# Side-chain replacements in a minibinder for YajD

The target was the putative HNH nuclease YajD.

Target sequence: MPSKPFKPCKSLGCNELTRDKYCAKHTEKEKETVRYYDKHIRNKSSRSFYNSRLWKDMRELIYRRDHGLCVQCRSKDIIKTGDVVDHIIPIRVDWSKRLEPTNLQTLCHACHNKKTKEDEKKTRK

Starting binder sequence: QNFKIELGIYPSRELLTAAFIVLAELMLKNPGSKKLYREVERAFKKHQGRISKKILKNYIKFLKAYKKGDEKKMQKYYEKIVKIAEREQ

Co-folded model of the target and the binder:
């Protein structure tokens, strides 16, 4: 039986021949598909956690612990309404600390936005 | 220190009660501050209709004690306010 020869790369409009699904140029496309899948799966897990009864109960507990006030503003003697309960160490960095009260704080939107930007810089490095 | 109070337009009764307890604690730590007294008094006048009458009564006494520098009475009324707030939750 003749062995199958090289076949066209499965990438749309590519004429390169390969014994694999994709030629060397389009192996990066396969890697991007895997990264998309992993990111989508992680996002689903985070969405499930934030919808859970355990999270909602802990969020209420921490909001009451912090008196409904932004903890970072309060450390500066500014009494400001808290808007969110946020993780000090993000859950994407350490999942095991997602429900630890010492890893949770109530923040106003301004402090939360600032922290989110700082966390994104640290995580990408 | 820069004393500032930012509670939004329509704070809930629970948020106001907690904020006034936190402000009383700040006043206990900073006796004799005319600036702090004025900021707290302004916030109190603005929101006093939205806290319980029992807390209102004791907070008025707390503010009078603060103005007089009577730290023993300040502590007394602070403790009453905290106990009332815990019962009303």
């Amino acid at each position: 039986m003749p062995s199958k020869p090289f076949k066209p790369c499965k990438s749309l409009g590519c004429n390169e021949l390969t014994r694999d699904k994709y030629c060397a140029k389009h192996t990066e496309k396969e890697k991007e598909t895997v990264r998309y899948y992993d990111k989508h799966i992680r996002n689903k897990s985070s969405r499930s956690f934030y919808n859970s009864r355990l999270w909602k109960d802990m969020r209420e507990l921490i909001y009451r612990r912090d008196h409904g006030l932004c903890v970072q503003c309060r450390s500066k003697d500014i009494i400001k309404t808290g808007d969110v309960v946020d993780h000090i160490i993000p859950i994407r960095v350490d999942w095991s600390k997602r429900l630890e009260p010492t890893n949770l704080q109530t923040l106003c939107h301004a402090c939360h936005n600032k922290k989110t930007k700082e966390d994104e810089k640290k995580t990408r490095k | 220190q820069n004393f500032k109070i930012e509670l939004g337009i329509y704070p809930s009764r629970e948020l106001l009660t907690a904020a006034f307890i936190v402000l009383a604690e700040l006043m206990l730590k900073n006796p004799g501050s005319k600036k702090l007294y004025r900021e707290v008094e302004r916030a109190f006048k603005k929101h006093q209709g939205r806290i319980s009458k029992k807390i209102l009564k004791n907070y008025i006494k707390f503010l009078k004690a603060y103005k007089k520098g009577d730290e023993k009475k300040m502590q007394k009324y602070y403790e009453k306010i905290v106990k009332i707030a815990e019962r009303e939750q």

All structures and binding outcomes here were predicted by computer, and none was measured.

## Trial 1: E6Y

What E6Y did, basically, was boost predicted binding by a wide margin. On the binder's strand, glutamate had formed a salt bridge with target K80. Tyrosine gave that up but lay against both I78 and K80, keeping the backbone hydrogen bonds to target I79 and T81. Its broad ring may have covered this surface better. Binder G8 and Y10 also gained hydrogen bonds, and the variant became the parent sequence.

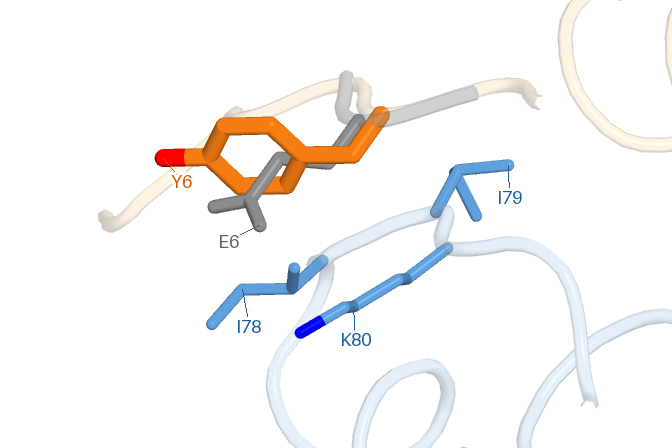
E6Y, with the old side chain in gray, the new one in orange, and target I78, I79 and K80 in blue. Only one of the repeated predictions is pictured each time, with dashes for its possible hydrogen bonds; the description keeps to bonds found in a majority of the models.

## Trial 2: I5V

Consequence of I5V: strengthened binding in the prediction. Isoleucine at this strand position had rested against target I79, whereas valine, one carbon smaller, only grazed it. The contacts did not explain the gain. I5V joined E6Y in the parent sequence.

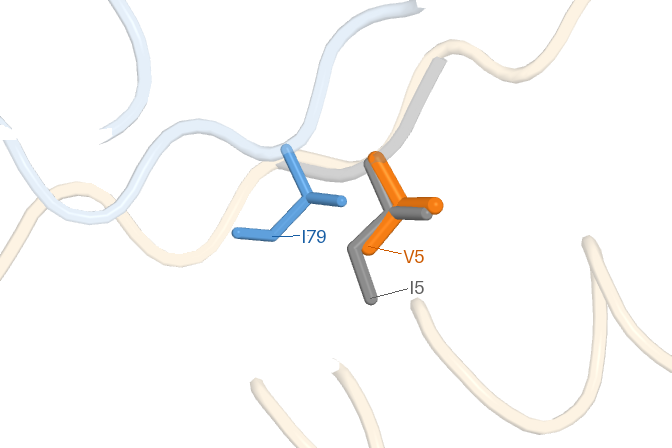
I5V beside target I79.

## Trial 3: Y6E

It seemed from the modelling that the Y6E variant bound less strongly than the parent sequence. Restoring glutamate recovered the salt bridge to target K80 but sacrificed contact with I78. Binder G8 and Y10 also lost their hydrogen bonds to target T81 and G68. This mirrored the first trial, and tyrosine stayed.

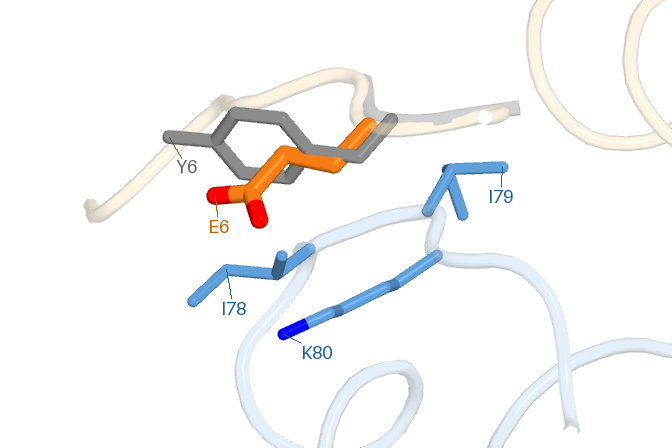
Y6E with target I78, I79 and K80.

## Trial 4: N30H

My read on N30H: probably no real difference in predicted affinity. Asparagine in this binder loop had no lasting contact with the target, and histidine merely brushed target D77. The position was probably too peripheral to matter much, and the replacement was not kept.

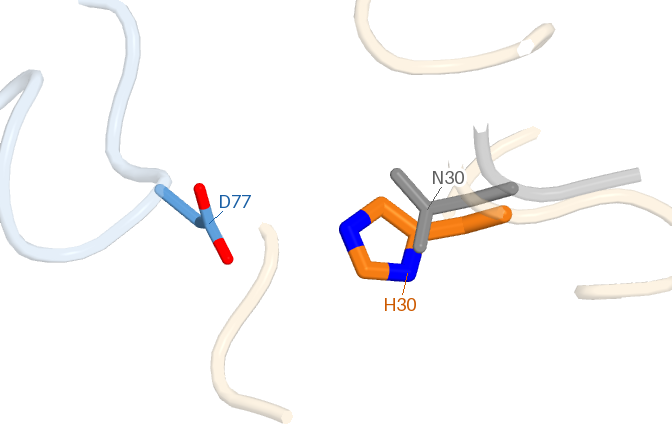
N30H near target D77.

## Trial 5: A18S

The A18S variant looked like a worse binder than the parent sequence in the prediction. Both side chains sat against target H67 from the binder's first helix, but serine's hydroxyl may have been costly to bury without a hydrogen-bond partner. Binder G8 and Y10 also lost their hold on target T81 and G68. Alanine was retained.

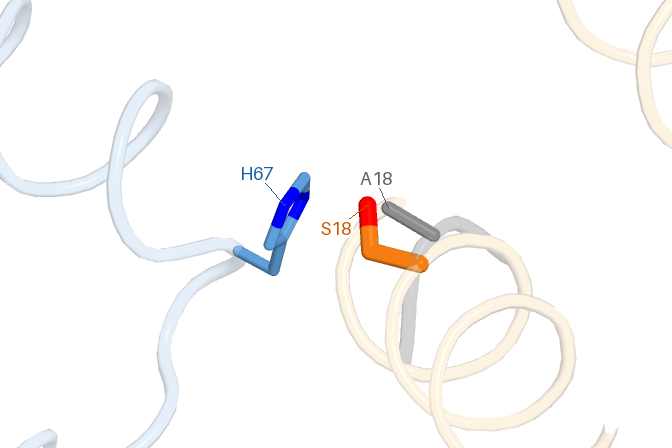
A18S beside target H67.

## Trial 6: Y6I + L23Y

Y6I + L23Y appeared highly detrimental to predicted binding. Binder Y6 on the strand had covered target I78 and K80, while L23 on the first helix had met target I79. The variant could not be placed reliably, so its contacts were unknown. A bulky tyrosine might have crowded I79, but either replacement could have been responsible. Both were dropped.

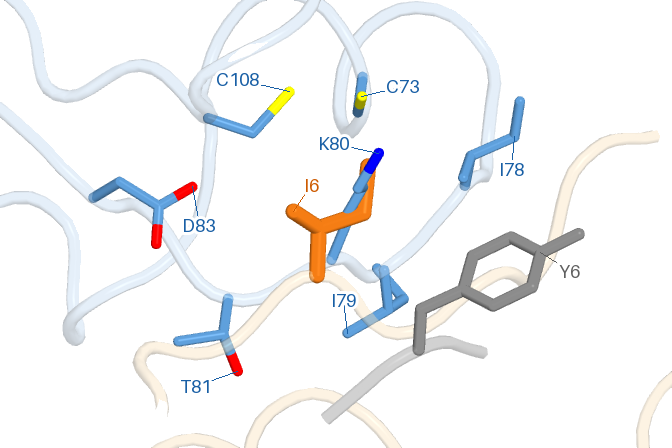
Y6I, with the variant laid onto the earlier pose near target I78, I79, K80 and T81.

## Trial 7: L15V

What L15V did, in essence, was reduce predicted binding. From the first helix, leucine had reached target Y63, R64 and H67. Valine only skimmed Y63, H67, G68 and T81, suggesting that it was too short to fill the space. Binder G8 and Y10 lost contacts too, and leucine stayed.

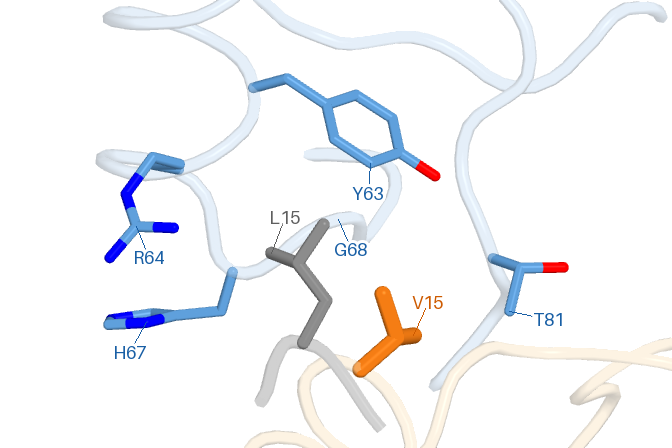
L15V among target Y63, R64, H67, G68 and T81.

## Trial 8: Y6E + L23I

Consequence of Y6E + L23I: stronger predicted binding. On the strand, glutamate again traded contact with target I78 for a salt bridge to K80. On the helix, isoleucine met target I79 as leucine had, while binder V5 settled against I79 and binder A19 against target L69.

Because Y6E alone had hurt the same parent sequence, the gain pointed to L23I. Isoleucine branches closer to the backbone than leucine, which may have let helix and strand fit more snugly around target I79. Both replacements were carried forward.

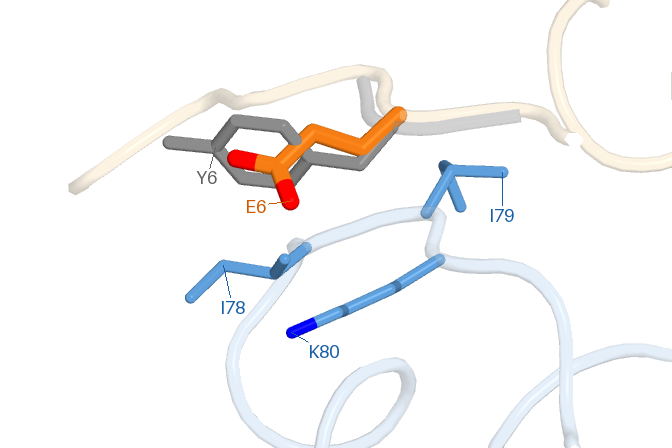
Y6E alongside target I78, I79 and K80.

## Trial 9: K4Y

It seemed that the K4Y variant, as modelled, bound about as strongly as the parent sequence. Like lysine, tyrosine at this strand position leaned on target I78 and kept the backbone hydrogen bond to I79. Its ring apparently stood in for lysine's hydrocarbon stem. The salt bridge from binder E6 to target K80 disappeared at no evident net cost. K4Y was not adopted.

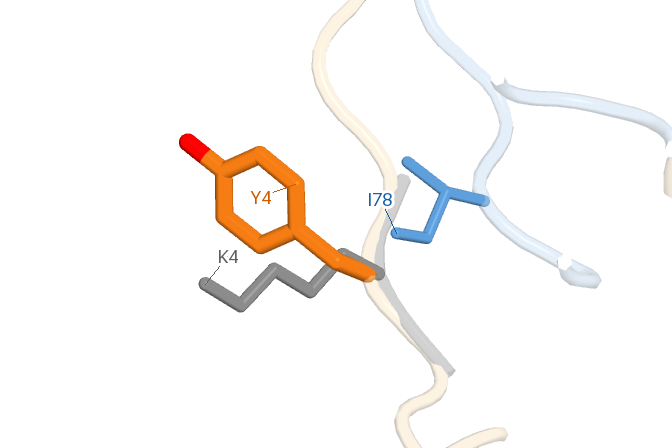
K4Y beside target I78.

## Trial 10: F3E + K4R

My read on F3E + K4R: probably a large loss in predicted affinity. Binder F3, in the loop before the strand, had touched target D77, and binder K4 had engaged target I78 and I79. Neither new residue held a stable contact, and the binder shifted. Repulsion between glutamate and D77 was a plausible cause, though the two replacements were not separated here. Neither was kept.

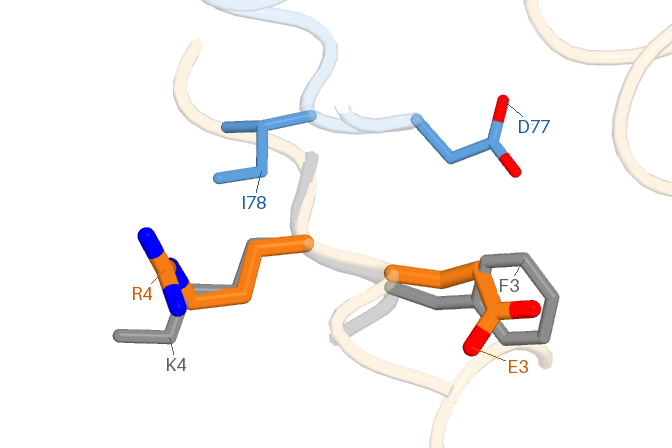
F3E + K4R with target D77 and I78.

## Trial 11: Y10M + A24L

In the prediction, the Y10M + A24L variant looked like neither a better nor a worse binder than the parent sequence. In the loop after the strand, methionine preserved tyrosine's contact with target G68 and also reached T81. Helix position 24 made no persistent target contact with either side chain. The pair was tolerated but not carried forward.

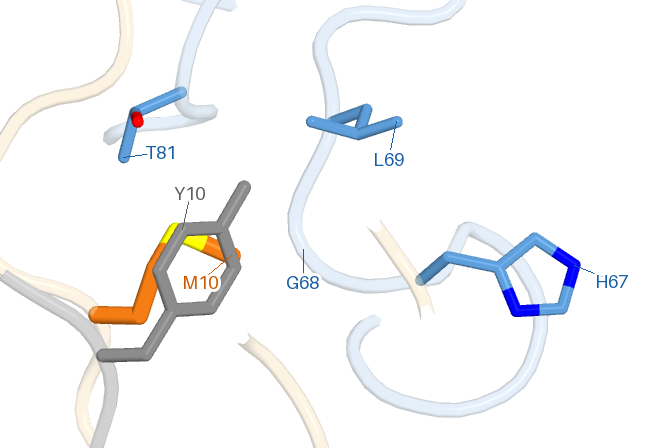
Y10M near target H67, G68, L69 and T81.

## Trial 12: F3D

F3D appeared severely detrimental to computed binding. Aspartate lost the contact that the loop's phenylalanine had made with target D77, and the binder moved. Binder K4, V5 and E6 lost side-chain contacts with target I78, I79 and K80, respectively. Removing the ring, bringing a negative charge near D77, or both may have unsettled the strand. Phenylalanine stayed.

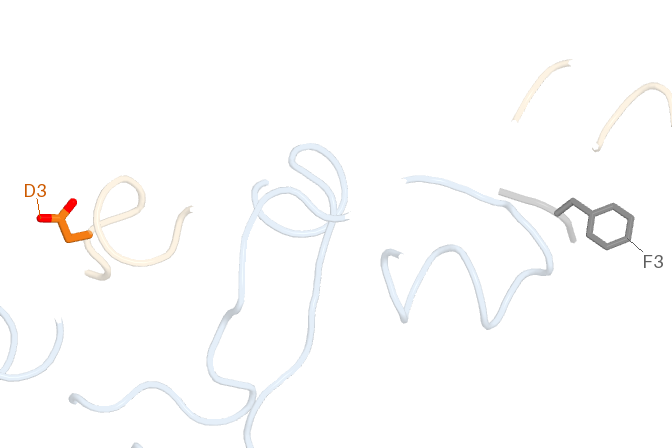
F3D, with the old binder laid onto the new pose and no target residue close enough to draw.

## Trial 13: K4L + E6M

What K4L + E6M did, basically, was cut predicted binding sharply. Both strand residues had paired with the target's backbone, with K4 also touching target I78 and E6 bridging to target K80. The variant swapped two charges for hydrophobic side chains and gave no trustworthy binding arrangement, leaving the cause unclear. The parent sequence stood.

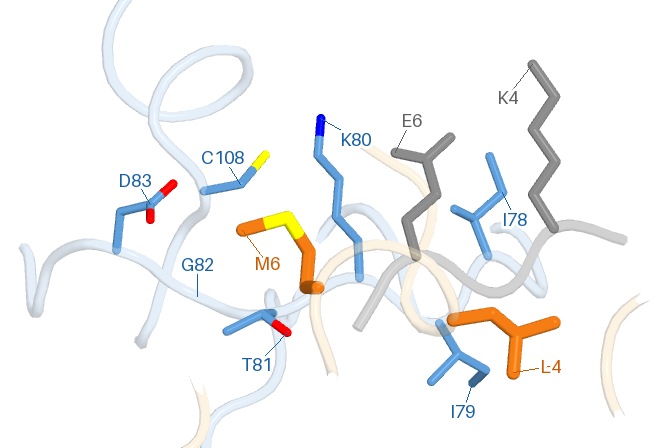
K4L + E6M, with the variant laid onto the earlier pose near target I78, I79, K80 and T81.

## Trial 14: V5I + L7G

Consequence of V5I + L7G: much weaker predicted binding. Isoleucine on the strand still met target I79. In the following loop, glycine lost leucine's light contacts with target L69, I79 and T81, and binder E6 lost its backbone hydrogen bond to T81. Glycine's flexibility may have frayed the strand's end, though isoleucine had also been the poorer option at position 5 earlier. Both were discarded.

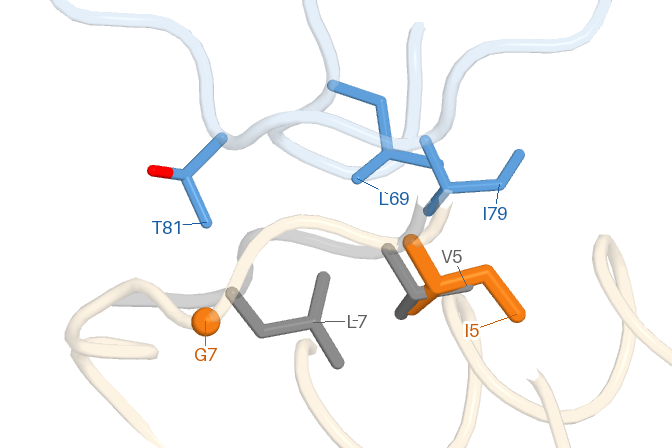
V5I + L7G with target L69, I79 and T81.

## Trial 15: V5S + L26K

It seemed from the prediction that the V5S + L26K variant bound far less strongly than the parent sequence. Binder V5 on the strand and L26 on the first helix had both pressed against target I79, with L26 also meeting target D77. No dependable complex emerged, perhaps because polar side chains made poor partners for the hydrophobic I79. Neither replacement was retained.

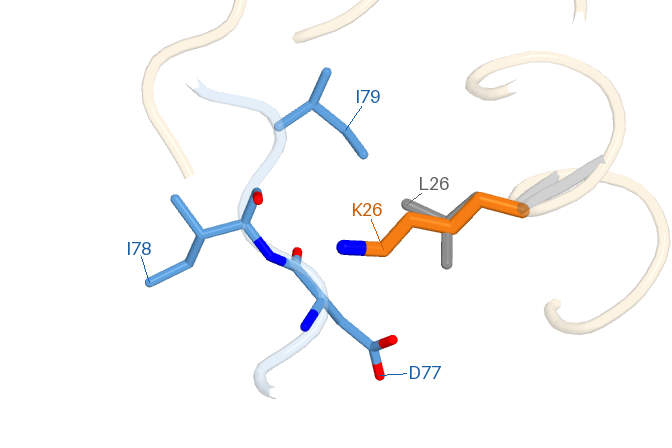
L26K, with the variant laid onto the earlier pose beside target D77, I78 and I79.

## Trial 16: E6D + L15A

My read on E6D + L15A: probably a steep drop in computed affinity. Aspartate preserved the strand's backbone hydrogen bonds and the salt bridge to target K80. On the helix, alanine lost target R64 and scarcely reached Y63 and H67. That echoed L15V and suggested an underfilled space, although E6D could also have contributed. The pair was set aside.

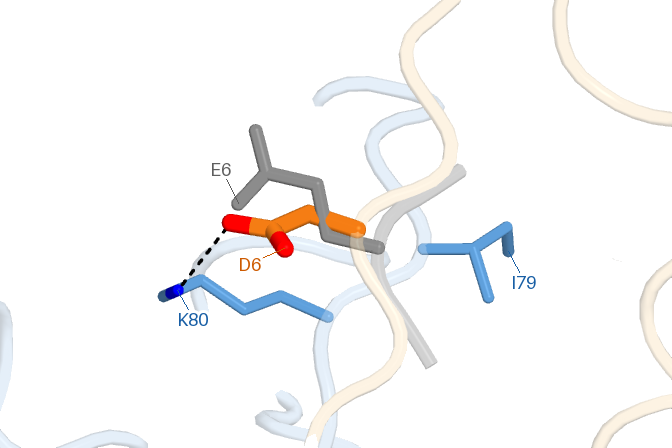
E6D beside target I79 and K80.

## Trial 17: L26K

As modelled, the L26K variant looked like a worse binder than the parent sequence. Lysine formed a salt bridge from the helix to target D77 but gave up leucine's nonpolar contact with I79, apparently a poor exchange. The loss was smaller than with V5S + L26K, implying that serine had added damage there. Leucine stayed.

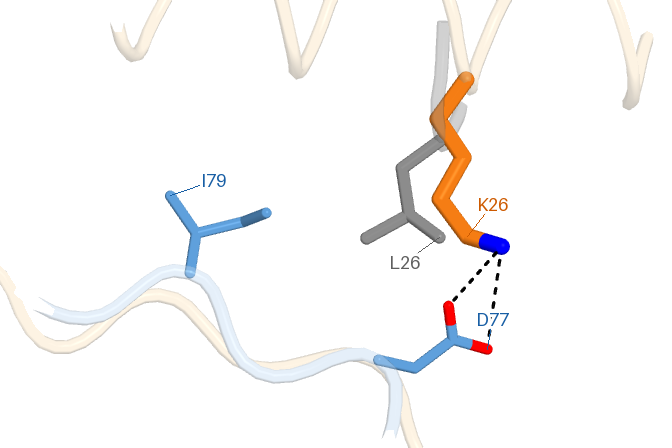
L26K with target D77 and I79.

## Trial 18: Y10R

Y10R appeared detrimental to predicted binding. The loop's tyrosine had lain against target G68, whereas arginine found no steady partner. Binder G8 lost its hydrogen bond to target T81, and binder L15 slipped from target Y63 and H67 toward G68. Since methionine had been tolerated here, this spot may have preferred an uncharged side chain. Y10R was not kept.

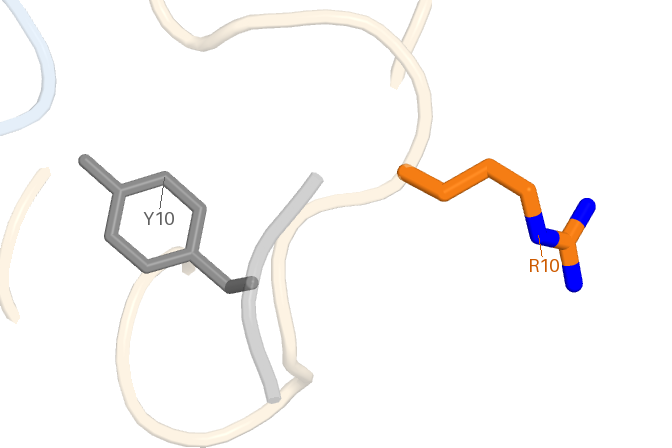
Y10R, with the old binder laid onto the new pose and no target residue near enough to show.

## The best design: I5V + L23I

The best design came from trial 8 and was predicted to bind far better than the start. With position 6 back to glutamate, it differed only by I5V + L23I.

Final binder sequence: QNFKVELGIYPSRELLTAAFIVIAELMLKNPGSKKLYREVERAFKKHQGRISKKILKNYIKFLKAYKKGDEKKMQKYYEKIVKIAEREQ

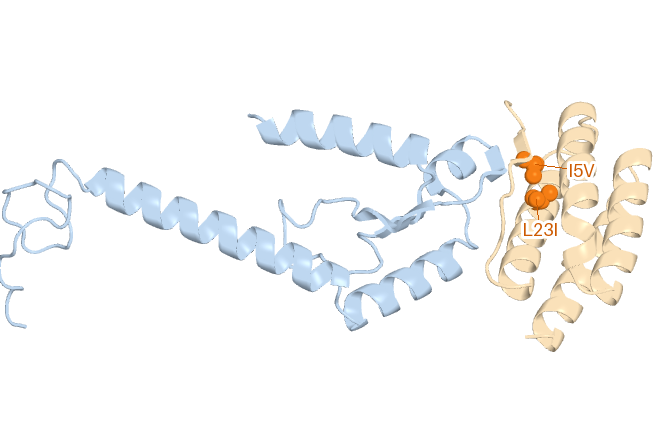
The final complex, with the target in pale blue, the binder in pale orange and the I5V and L23I side chains as orange spheres.

## What YajD wanted from a binder

The predictions favored a binder strand paired with the backbone of target I79 and T81 through positions 4 and 6, with hydrophobic binder residues V5, I23 and L26 gathered around I79. Shape mattered even among similar side chains. Position 4 accepted lysine or tyrosine. At position 6, tyrosine beat glutamate alongside L23 but was never tried with I23.

Elsewhere, the favored binder had phenylalanine at 3 against target D77, tyrosine or possibly methionine at 10 against target G68, and leucine at 15 reaching target Y63, R64 and H67. Small nonpolar binder residues A18, A19 and V22 covered target H67 and L69.

The predictions disfavored acidic residues at binder position 3, shorter side chains at 15, serine at 5 or 18, and positive charges at 10 or 26. Glycine at 7, tyrosine at 23 and K4L + E6M were suspect only from paired replacements. At both 6 and 26, trading nonpolar contact for a salt bridge lowered predicted binding when tried alone.